# Fitting an antibody Fv to a DUF1858 domain

How does an antibody grip a surface that is both acidic and greasy? This site on a DUF1858 domain-containing protein from Calditrichota mixes carboxylates, which are costly to bury without a partner, with hydrophobic side chains and exposed loop backbone.

Target: MKKQYNSTKKGYTMKITANMLIEDIVEQFPETIRPMQEMGVQCMVCGEPVWGTLEEKVKEKGMDNLEEIVQRLNDVVKNKEHVTEKGI

Starting Fv: VH: EVQLLESGGDLIQPGGSLRLSCAASGVTLSDYGMSWVRQAPGKGLEWVSIIGKKGGTYYADSVKGRFTISRDNSKNTLYLQMHSLRAEDTAVYYCARGIRISRMDVWGKGTTVTVSS VL: DIVMTQSPSFLSASVGDRVTITCRASQGINKYVAWYQQKPGKAPKLLIQAASTLHSGVPSRFSGSGSGTEFTLTISSLQPEDFATYYCQQYYSKNATFGQGTKVEIK

Modelled complex:
Amino acid sequence: MKKQYNSTKKGYTMKITANMLIEDIVEQFPETIRPMQEMGVQCMVCGEPVWGTLEEKVKEKGMDNLEEIVQRLNDVVKNKEHVTEKGI
Amino acid sequence: EVQLLESGGDLIQPGGSLRLSCAASGVTLSDYGMSWVRQAPGKGLEWVSIIGKKGGTYYADSVKGRFTISRDNSKNTLYLQMHSLRAEDTAVYYCARGIRISRMDVWGKGTTVTVSS
Amino acid sequence: DIVMTQSPSFLSASVGDRVTITCRASQGINKYVAWYQQKPGKAPKLLIQAASTLHSGVPSRFSGSGSGTEFTLTISSLQPEDFATYYCQQYYSKNATFGQGTKVEIK
């Protein structure tokens, strides 16, 4: 079974998964910060990324739309070039 | 060159207290998360505590309530205040600089704490 | 707590051998694994982060792979300076945990 977040054709569409750390997401895709805040997902405190995964932060808020949030964040990043290579 | 130098390890009786220090040079400690990791004789590594850039602190269950991590930015020094020491706290204690979330790219040389009657 | 289990605990090898060390997590931890090398009497050194990203200054004979629950550290051609103990560490949770270590000794 392949990773659920991996898109074969586009290479860029499923770059964000529920089990990624928030720090990792915001470092690689800073354009996701505002969308996360608008959706009620706390990702920053005092200019510093919060501890935990996207899934954990969604659950803390009692939200049941995790898959929708993941999809929306991936839509945000699909329109931009991003560096995801090892050894950055 | 970034260097971390631990001090304050000693031989102490059970129930005693110690404060470990970690002096940093070539780096500003307040820019990083900082950790204490220990290694009992002949054993593996055990994470003890972390202090985040913004001052949040976290502890292993084995030391909660007995150990306090802190940082003095004016002295560029990390501390571990240890109380109610037990034989199982015997270890080499390392301080380490984190690359963000708890992975450690710079380690000190360690300071030895021995808790024995 | 997330338990990290290394295999093997002990390994005897010759210079030039390809060495593989496995680390298994008790739950899915994405790619959030680091590997460390420790020589006797010395502090650990970071080798790999994010399962496969080589830390600066680490020789290219070291590589890492894995995601989810199973991770490997590979040394493609063992050198005399590589005889050491290797630890994996998860940083998926704030209560970071290490594997028990794998000692690599000369055969």

Numbering runs sequentially along each chain, and binder residues are marked heavy or light. The target offers helical Glu23, Asp24 and Glu27, beside loops bearing Leu21, Glu48 and Trp51. Every structure and effect here comes from prediction, not measurement. Each step is compared with the baseline, the best design up to that point.

## Step 1: light Tyr32Arg/Tyr91Ala

Problem: What does light Tyr32Arg/Tyr91Ala, in CDR-L1 and CDR-L3, do?

Solution: Predicted affinity decreases sharply. Light Tyr32 lies against target Met20, Leu21 and Asp24, hydrogen-bonding to Asp24 and the Leu21 backbone, while light Tyr91 only grazes Leu21. The variant cannot be placed reliably. Arginine complements an acid in principle, but may be a poor substitute for a rigid ring.

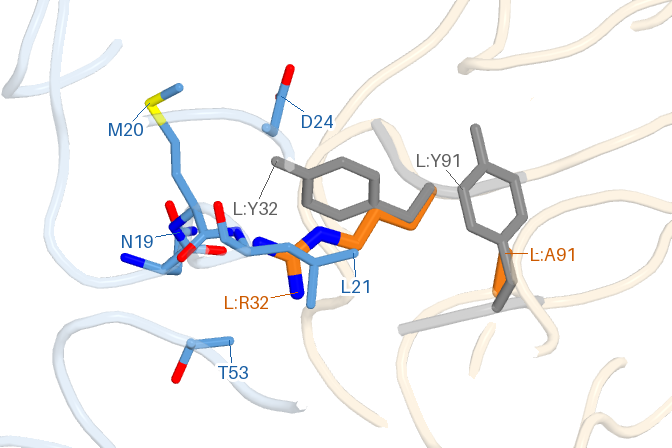
Light Tyr32Arg/Tyr91Ala overlaid near target Leu21 and Asp24, with old side chains gray, new ones orange and target residues blue. Only one of the repeated predictions is pictured each time, with dashes for its possible hydrogen bonds; the text follows the consensus of the predictions, so the two can differ.

## Step 2: heavy Arg100Ser, light Tyr32His/Tyr92Ile

Problem: How does heavy Arg100Ser, in CDR-H3, fare with light Tyr32His/Tyr92Ile?

Solution: The calculation disfavors the combination. Heavy Arg100 forms salt bridges with target Glu23 and Glu27, which serine cannot, and light Tyr92 rests on target Thr53. With light Tyr32 also changed and no trustworthy pose, the blame cannot be divided.

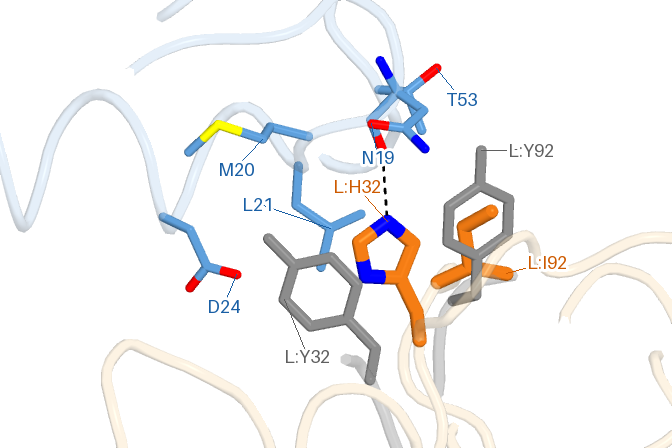
Light Tyr32His/Tyr92Ile near target Leu21, Asp24 and Thr53.

## Step 3: heavy Gly52Arg/Tyr58Gly

Problem: What follows from heavy Gly52Arg/Tyr58Gly in CDR-H2?

Solution: Predicted affinity increases, and this becomes the baseline. Where glycine made no lasting contact, heavy Arg52 pairs with target Glu23, lies against Glu48 and Trp51, and hydrogen-bonds to the Pro49 backbone. Heavy Tyr58's faint touch on Trp51 disappears, as does packing there by heavy Ile50. Arginine's long, charged side chain suits this mixed surface and probably drives the gain.

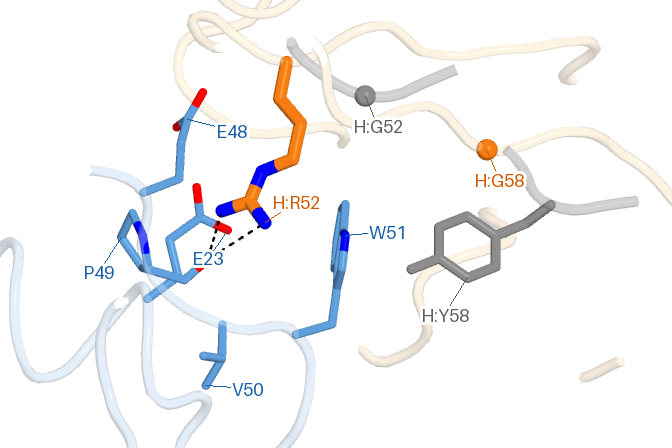
Heavy Gly52Arg/Tyr58Gly near target Glu23, Glu48, Pro49 and Trp51.

## Step 4: heavy Lys54Ala/Ile101Pro, light Tyr92Phe

Problem: What happens with heavy Lys54Ala/Ile101Pro and light Tyr92Phe?

Solution: Predicted affinity is essentially unchanged, so the baseline stays. Heavy Ala54 keeps lysine's backbone hydrogen bond to target Glu48. Heavy residue 101 moves from target Trp51 to Leu21, which light Phe92 also reaches, and heavy Arg100 gains salt bridges with Glu23 and Glu48. These added contacts bring no net benefit.

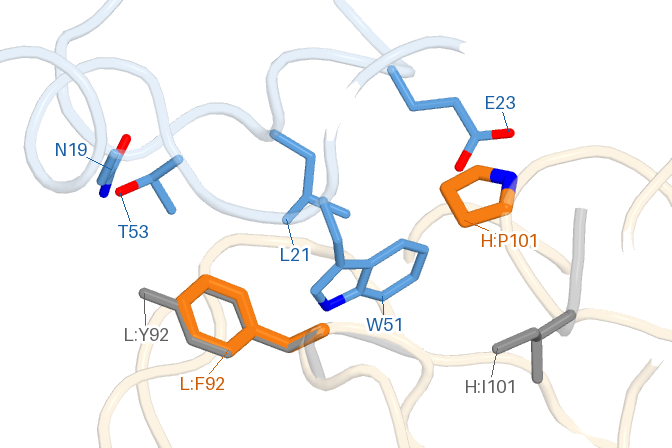
Heavy Ile101Pro and light Tyr92Phe overlaid near target Leu21, Trp51 and Thr53.

## Step 5: heavy Arg52Gly/Ile101Val

Problem: Where does heavy Arg52Gly/Ile101Val lead?

Solution: Predicted affinity decreases. Heavy Val101 still meets target Trp51, but heavy Arg52's contacts vanish and the binder shifts. New salt bridges, from heavy Arg103 to target Glu23 and light Lys31 to Asp24, apparently fail to compensate.

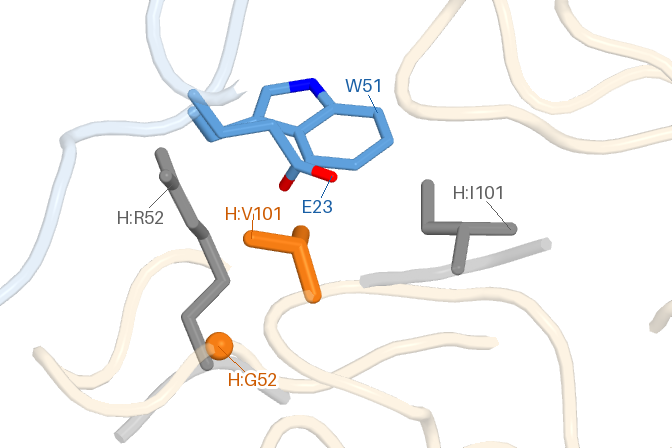
Heavy Arg52Gly/Ile101Val overlaid near target Glu23 and Trp51.

## Step 6: light Tyr32Trp/Tyr91Leu

Problem: How is light Tyr32Trp/Tyr91Leu received?

Solution: It is strongly disfavored by the calculation, and no dependable pose emerges. Tryptophan is aromatic but bulkier than light Tyr32 and lacks its hydroxyl, so it may not reproduce the hydrogen bonding at target Leu21 and Asp24. Light Leu91 could also contribute.

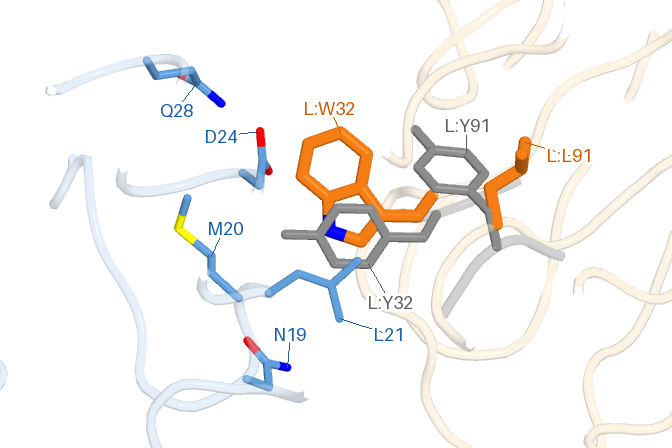
Light Tyr32Trp/Tyr91Leu overlaid near target Met20, Leu21 and Asp24.

## Step 7: heavy Ile99Val/Arg100Tyr, light Tyr32Glu

Problem: What comes of heavy Ile99Val/Arg100Tyr with light Tyr32Glu?

Solution: Predicted affinity decreases steeply. Heavy Ile99 has no stable contact to lose, but heavy Arg100 pairs with target Glu27, and light Glu32 would put an acid beside target Asp24. Less attraction and more repulsion are plausible, though the pose is too uncertain to check.

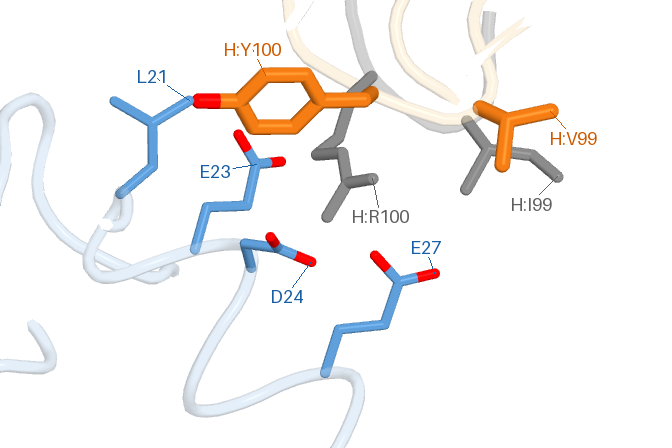
Heavy Ile99Val/Arg100Tyr overlaid near target Glu23 and Glu27.

## Step 8: heavy Ile50Thr, light Tyr32His

Problem: What is the effect of heavy Ile50Thr with light Tyr32His?

Solution: The calculation strongly disfavors the pair, leaving its placement unresolved. Heavy Ile50 now only brushes target Trp51, so suspicion falls on light His32, perhaps too short to make tyrosine's hydrogen bonds.

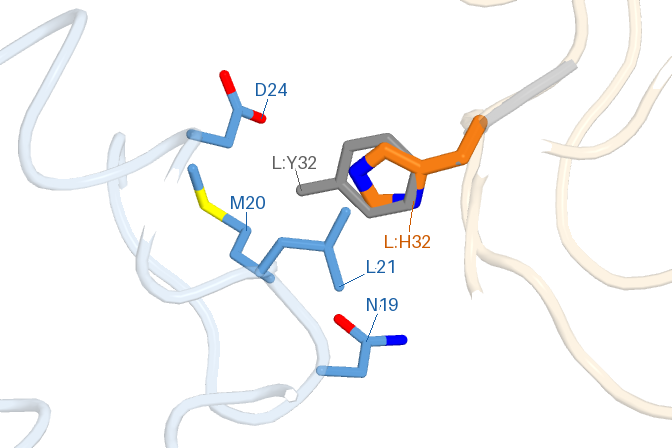
Light Tyr32His overlaid near target Met20, Leu21 and Asp24.

## Step 9: heavy Ile99Leu/Ile101Pro, light Tyr92Phe

Problem: How do heavy Ile99Leu/Ile101Pro and light Tyr92Phe perform together?

Solution: The calculation favors them, and all three enter the baseline. In a shifted pose, heavy Pro101 leaves target Trp51 for Leu21 and Asp24, while light Phe92 adds Leu21 to its Thr53 contact. Heavy Arg100 gains a salt bridge with Glu48, and heavy Arg52 packs against Pro49.

Nonpolar rings suit Leu21, yet the same two were neutral in step 4. The difference lies in keeping heavy Lys54, adding heavy Leu99 (which has no persistent target contact), or both.

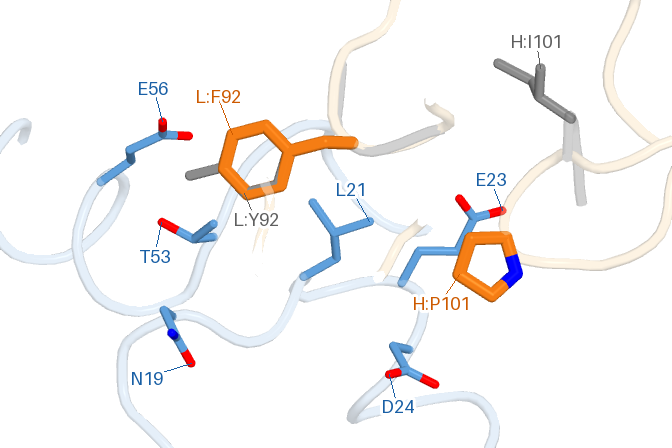
Heavy Ile101Pro and light Tyr92Phe overlaid near target Leu21, Asp24 and Thr53.

## Step 10: heavy Arg52Thr/Gly55Leu

Problem: What does heavy Arg52Thr/Gly55Leu do in CDR-H2?

Solution: Predicted affinity decreases greatly. Heavy Thr52 merely skims target Glu48, giving up arginine's hold on Glu23, Pro49 and Trp51, and heavy Leu55 finds no regular partner. Heavy Lys53's backbone bond to Glu48 and heavy Arg100's bridge to Glu27 also go. As in step 5, position 52 seems to need reach and charge.

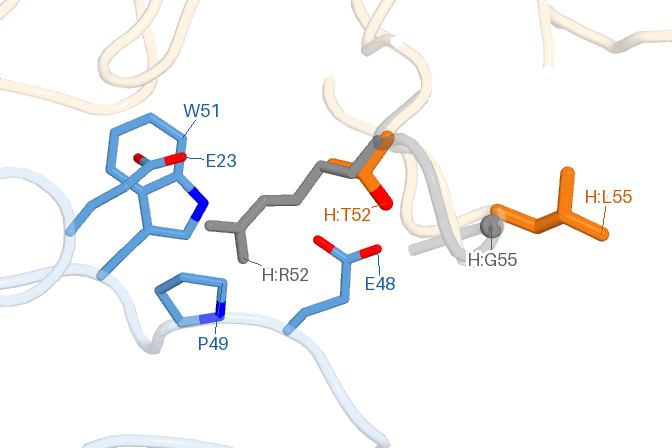
Heavy Arg52Thr/Gly55Leu near target Glu23, Glu48, Pro49 and Trp51.

## Step 11: heavy Lys54Asn/Arg100Gly

Problem: How does heavy Lys54Asn/Arg100Gly compare?

Solution: It is heavily disfavored by the calculation. Heavy Asn54 retains the backbone bond to target Glu48, though not the packing on Gly47. Heavy Gly100 loses the salt bridges to Glu27 and Glu48 and the packing on Pro49, probably the greater cost.

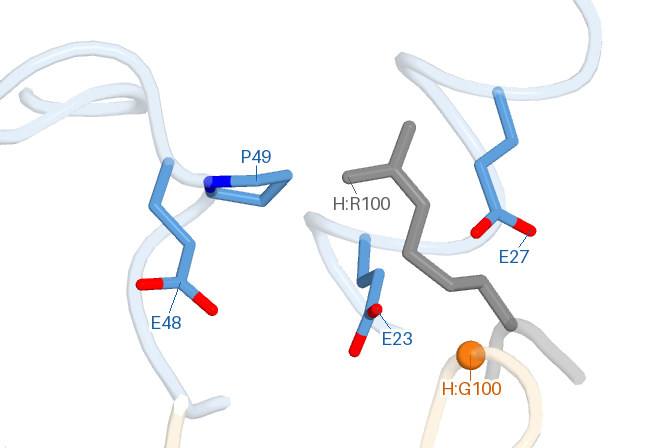
Heavy Arg100Gly near target Glu23, Glu27, Glu48 and Pro49.

## Step 12: heavy Gly55Tyr/Pro101Leu

Problem: What results from heavy Gly55Tyr/Pro101Leu?

Solution: Predicted affinity decreases. Heavy Tyr55 gains contact with target Val45 and a backbone bond to Glu48, while heavy Leu101 keeps Leu21 and swaps Asp24 for Glu23. However, heavy Arg100 loses its Glu48 bridge and light Phe92 leaves Leu21. Proline may have been holding CDR-H3 in a helpful shape.

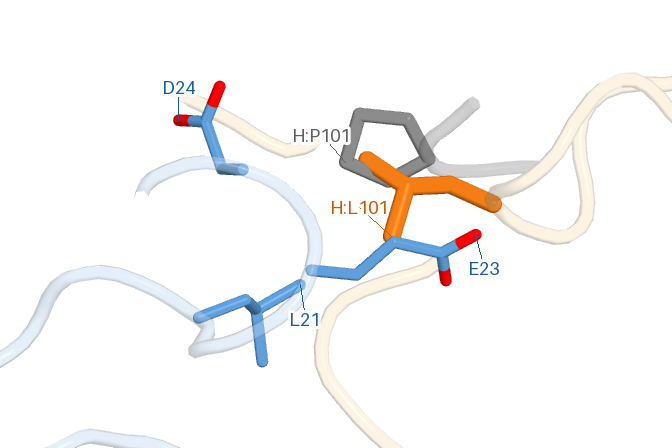
Heavy Pro101Leu near target Leu21, Glu23 and Asp24.

## Step 13: heavy Gly55Glu/Arg100Lys, light Phe92Gly

Problem: What happens with heavy Gly55Glu/Arg100Lys and light Phe92Gly?

Solution: There is a large decrease in predicted affinity. Heavy Lys100 keeps the charge but not arginine's salt bridges, touching only target Glu23, and light Gly92 loses Leu21. The binder moves: heavy Glu55 reaches target Val50 and Trp51, and light Lys94 pairs with Glu60, but heavy Arg52 lets go of Glu48 and Pro49. The new contacts seem a poor trade.

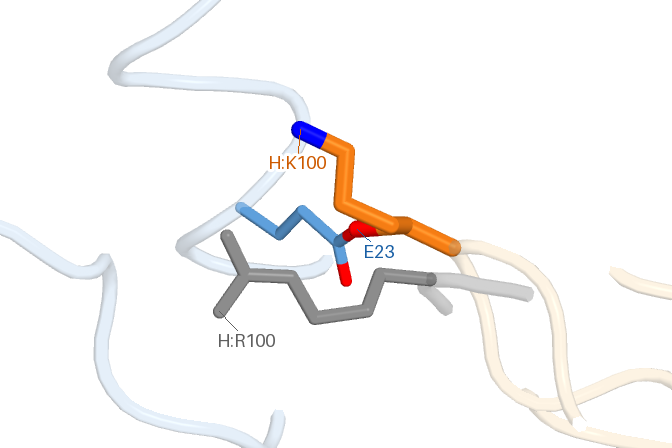
Heavy Arg100Lys overlaid near target Glu23.

## Step 14: heavy Gly58Asn/Gly98Ala

Problem: How does heavy Gly58Asn/Gly98Ala, in CDR-H2 and CDR-H3, turn out?

Solution: Predicted affinity increases, giving a new baseline. Neither position holds the target before or after. Heavy Pro101 adds target Glu23, while heavy Arg100 loses its Glu27 bridge and heavy Arg52 its Pro49 packing. The contacts do not explain the gain, though replacing glycines may steady the loops.

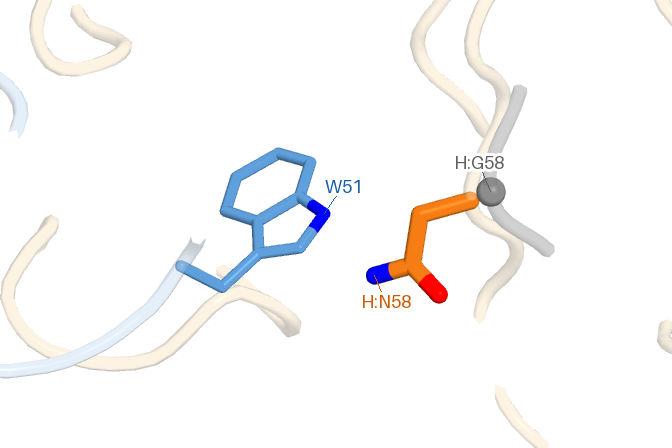
Heavy Gly58Asn with target Trp51.

## Step 15: light Tyr32His/Tyr91Trp

Problem: What does light Tyr32His/Tyr91Trp bring?

Solution: The calculation disfavors it by a wide margin and gives no credible pose. Histidine may again miss light Tyr32's bonds to target Leu21 and Asp24, and light Trp91 could crowd Leu21.

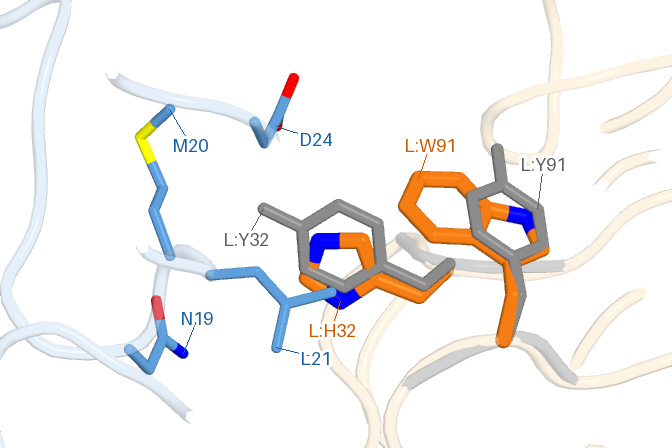
Light Tyr32His/Tyr91Trp overlaid near target Met20, Leu21 and Asp24.

## The resulting design

The best design comes from step 14, carrying heavy Gly52Arg/Tyr58Asn/Gly98Ala/Ile99Leu/Ile101Pro and light Tyr92Phe. Its predicted affinity is far above the start's, and its interface is modelled with confidence.

Final Fv: VH: EVQLLESGGDLIQPGGSLRLSCAASGVTLSDYGMSWVRQAPGKGLEWVSIIRKKGGTNYADSVKGRFTISRDNSKNTLYLQMHSLRAEDTAVYYCARALRPSRMDVWGKGTTVTVSS VL: DIVMTQSPSFLSASVGDRVTITCRASQGINKYVAWYQQKPGKAPKLLIQAASTLHSGVPSRFSGSGSGTEFTLTISSLQPEDFATYYCQQYFSKNATFGQGTKVEIK

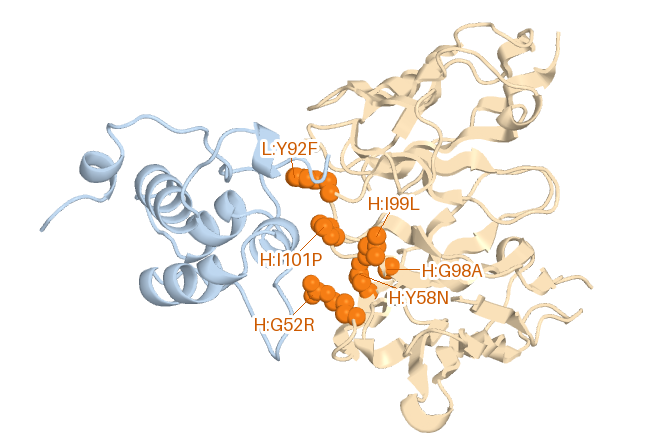
The final complex, with target pale blue, binder pale orange and side chains that differ from the start as orange spheres.

## What this target wants

The predictions favor arginine at heavy 52, spanning target Glu23, Pro49 and Trp51, and at heavy 100, pairing with Glu48. They favor tyrosine at light 32, where ring and hydrogen bonding together suit Leu21 and Asp24. Every variant replacing one of these fares worse, although always alongside other replacements.

Around target Leu21, the preferred design has nonpolar rings at heavy Pro101 and light Phe92. The backbones of heavy Lys53 and Lys54 bond to target Glu48, light Asn30 bonds to Asn19, and light Lys94 rests on Trp51. Heavy Asn58, Ala98 and Leu99 may help indirectly.

The calculations argue against shortening either arginine, substituting even another aromatic for light Tyr32, or pursuing new contacts from heavy 55 at the expense of the central ones.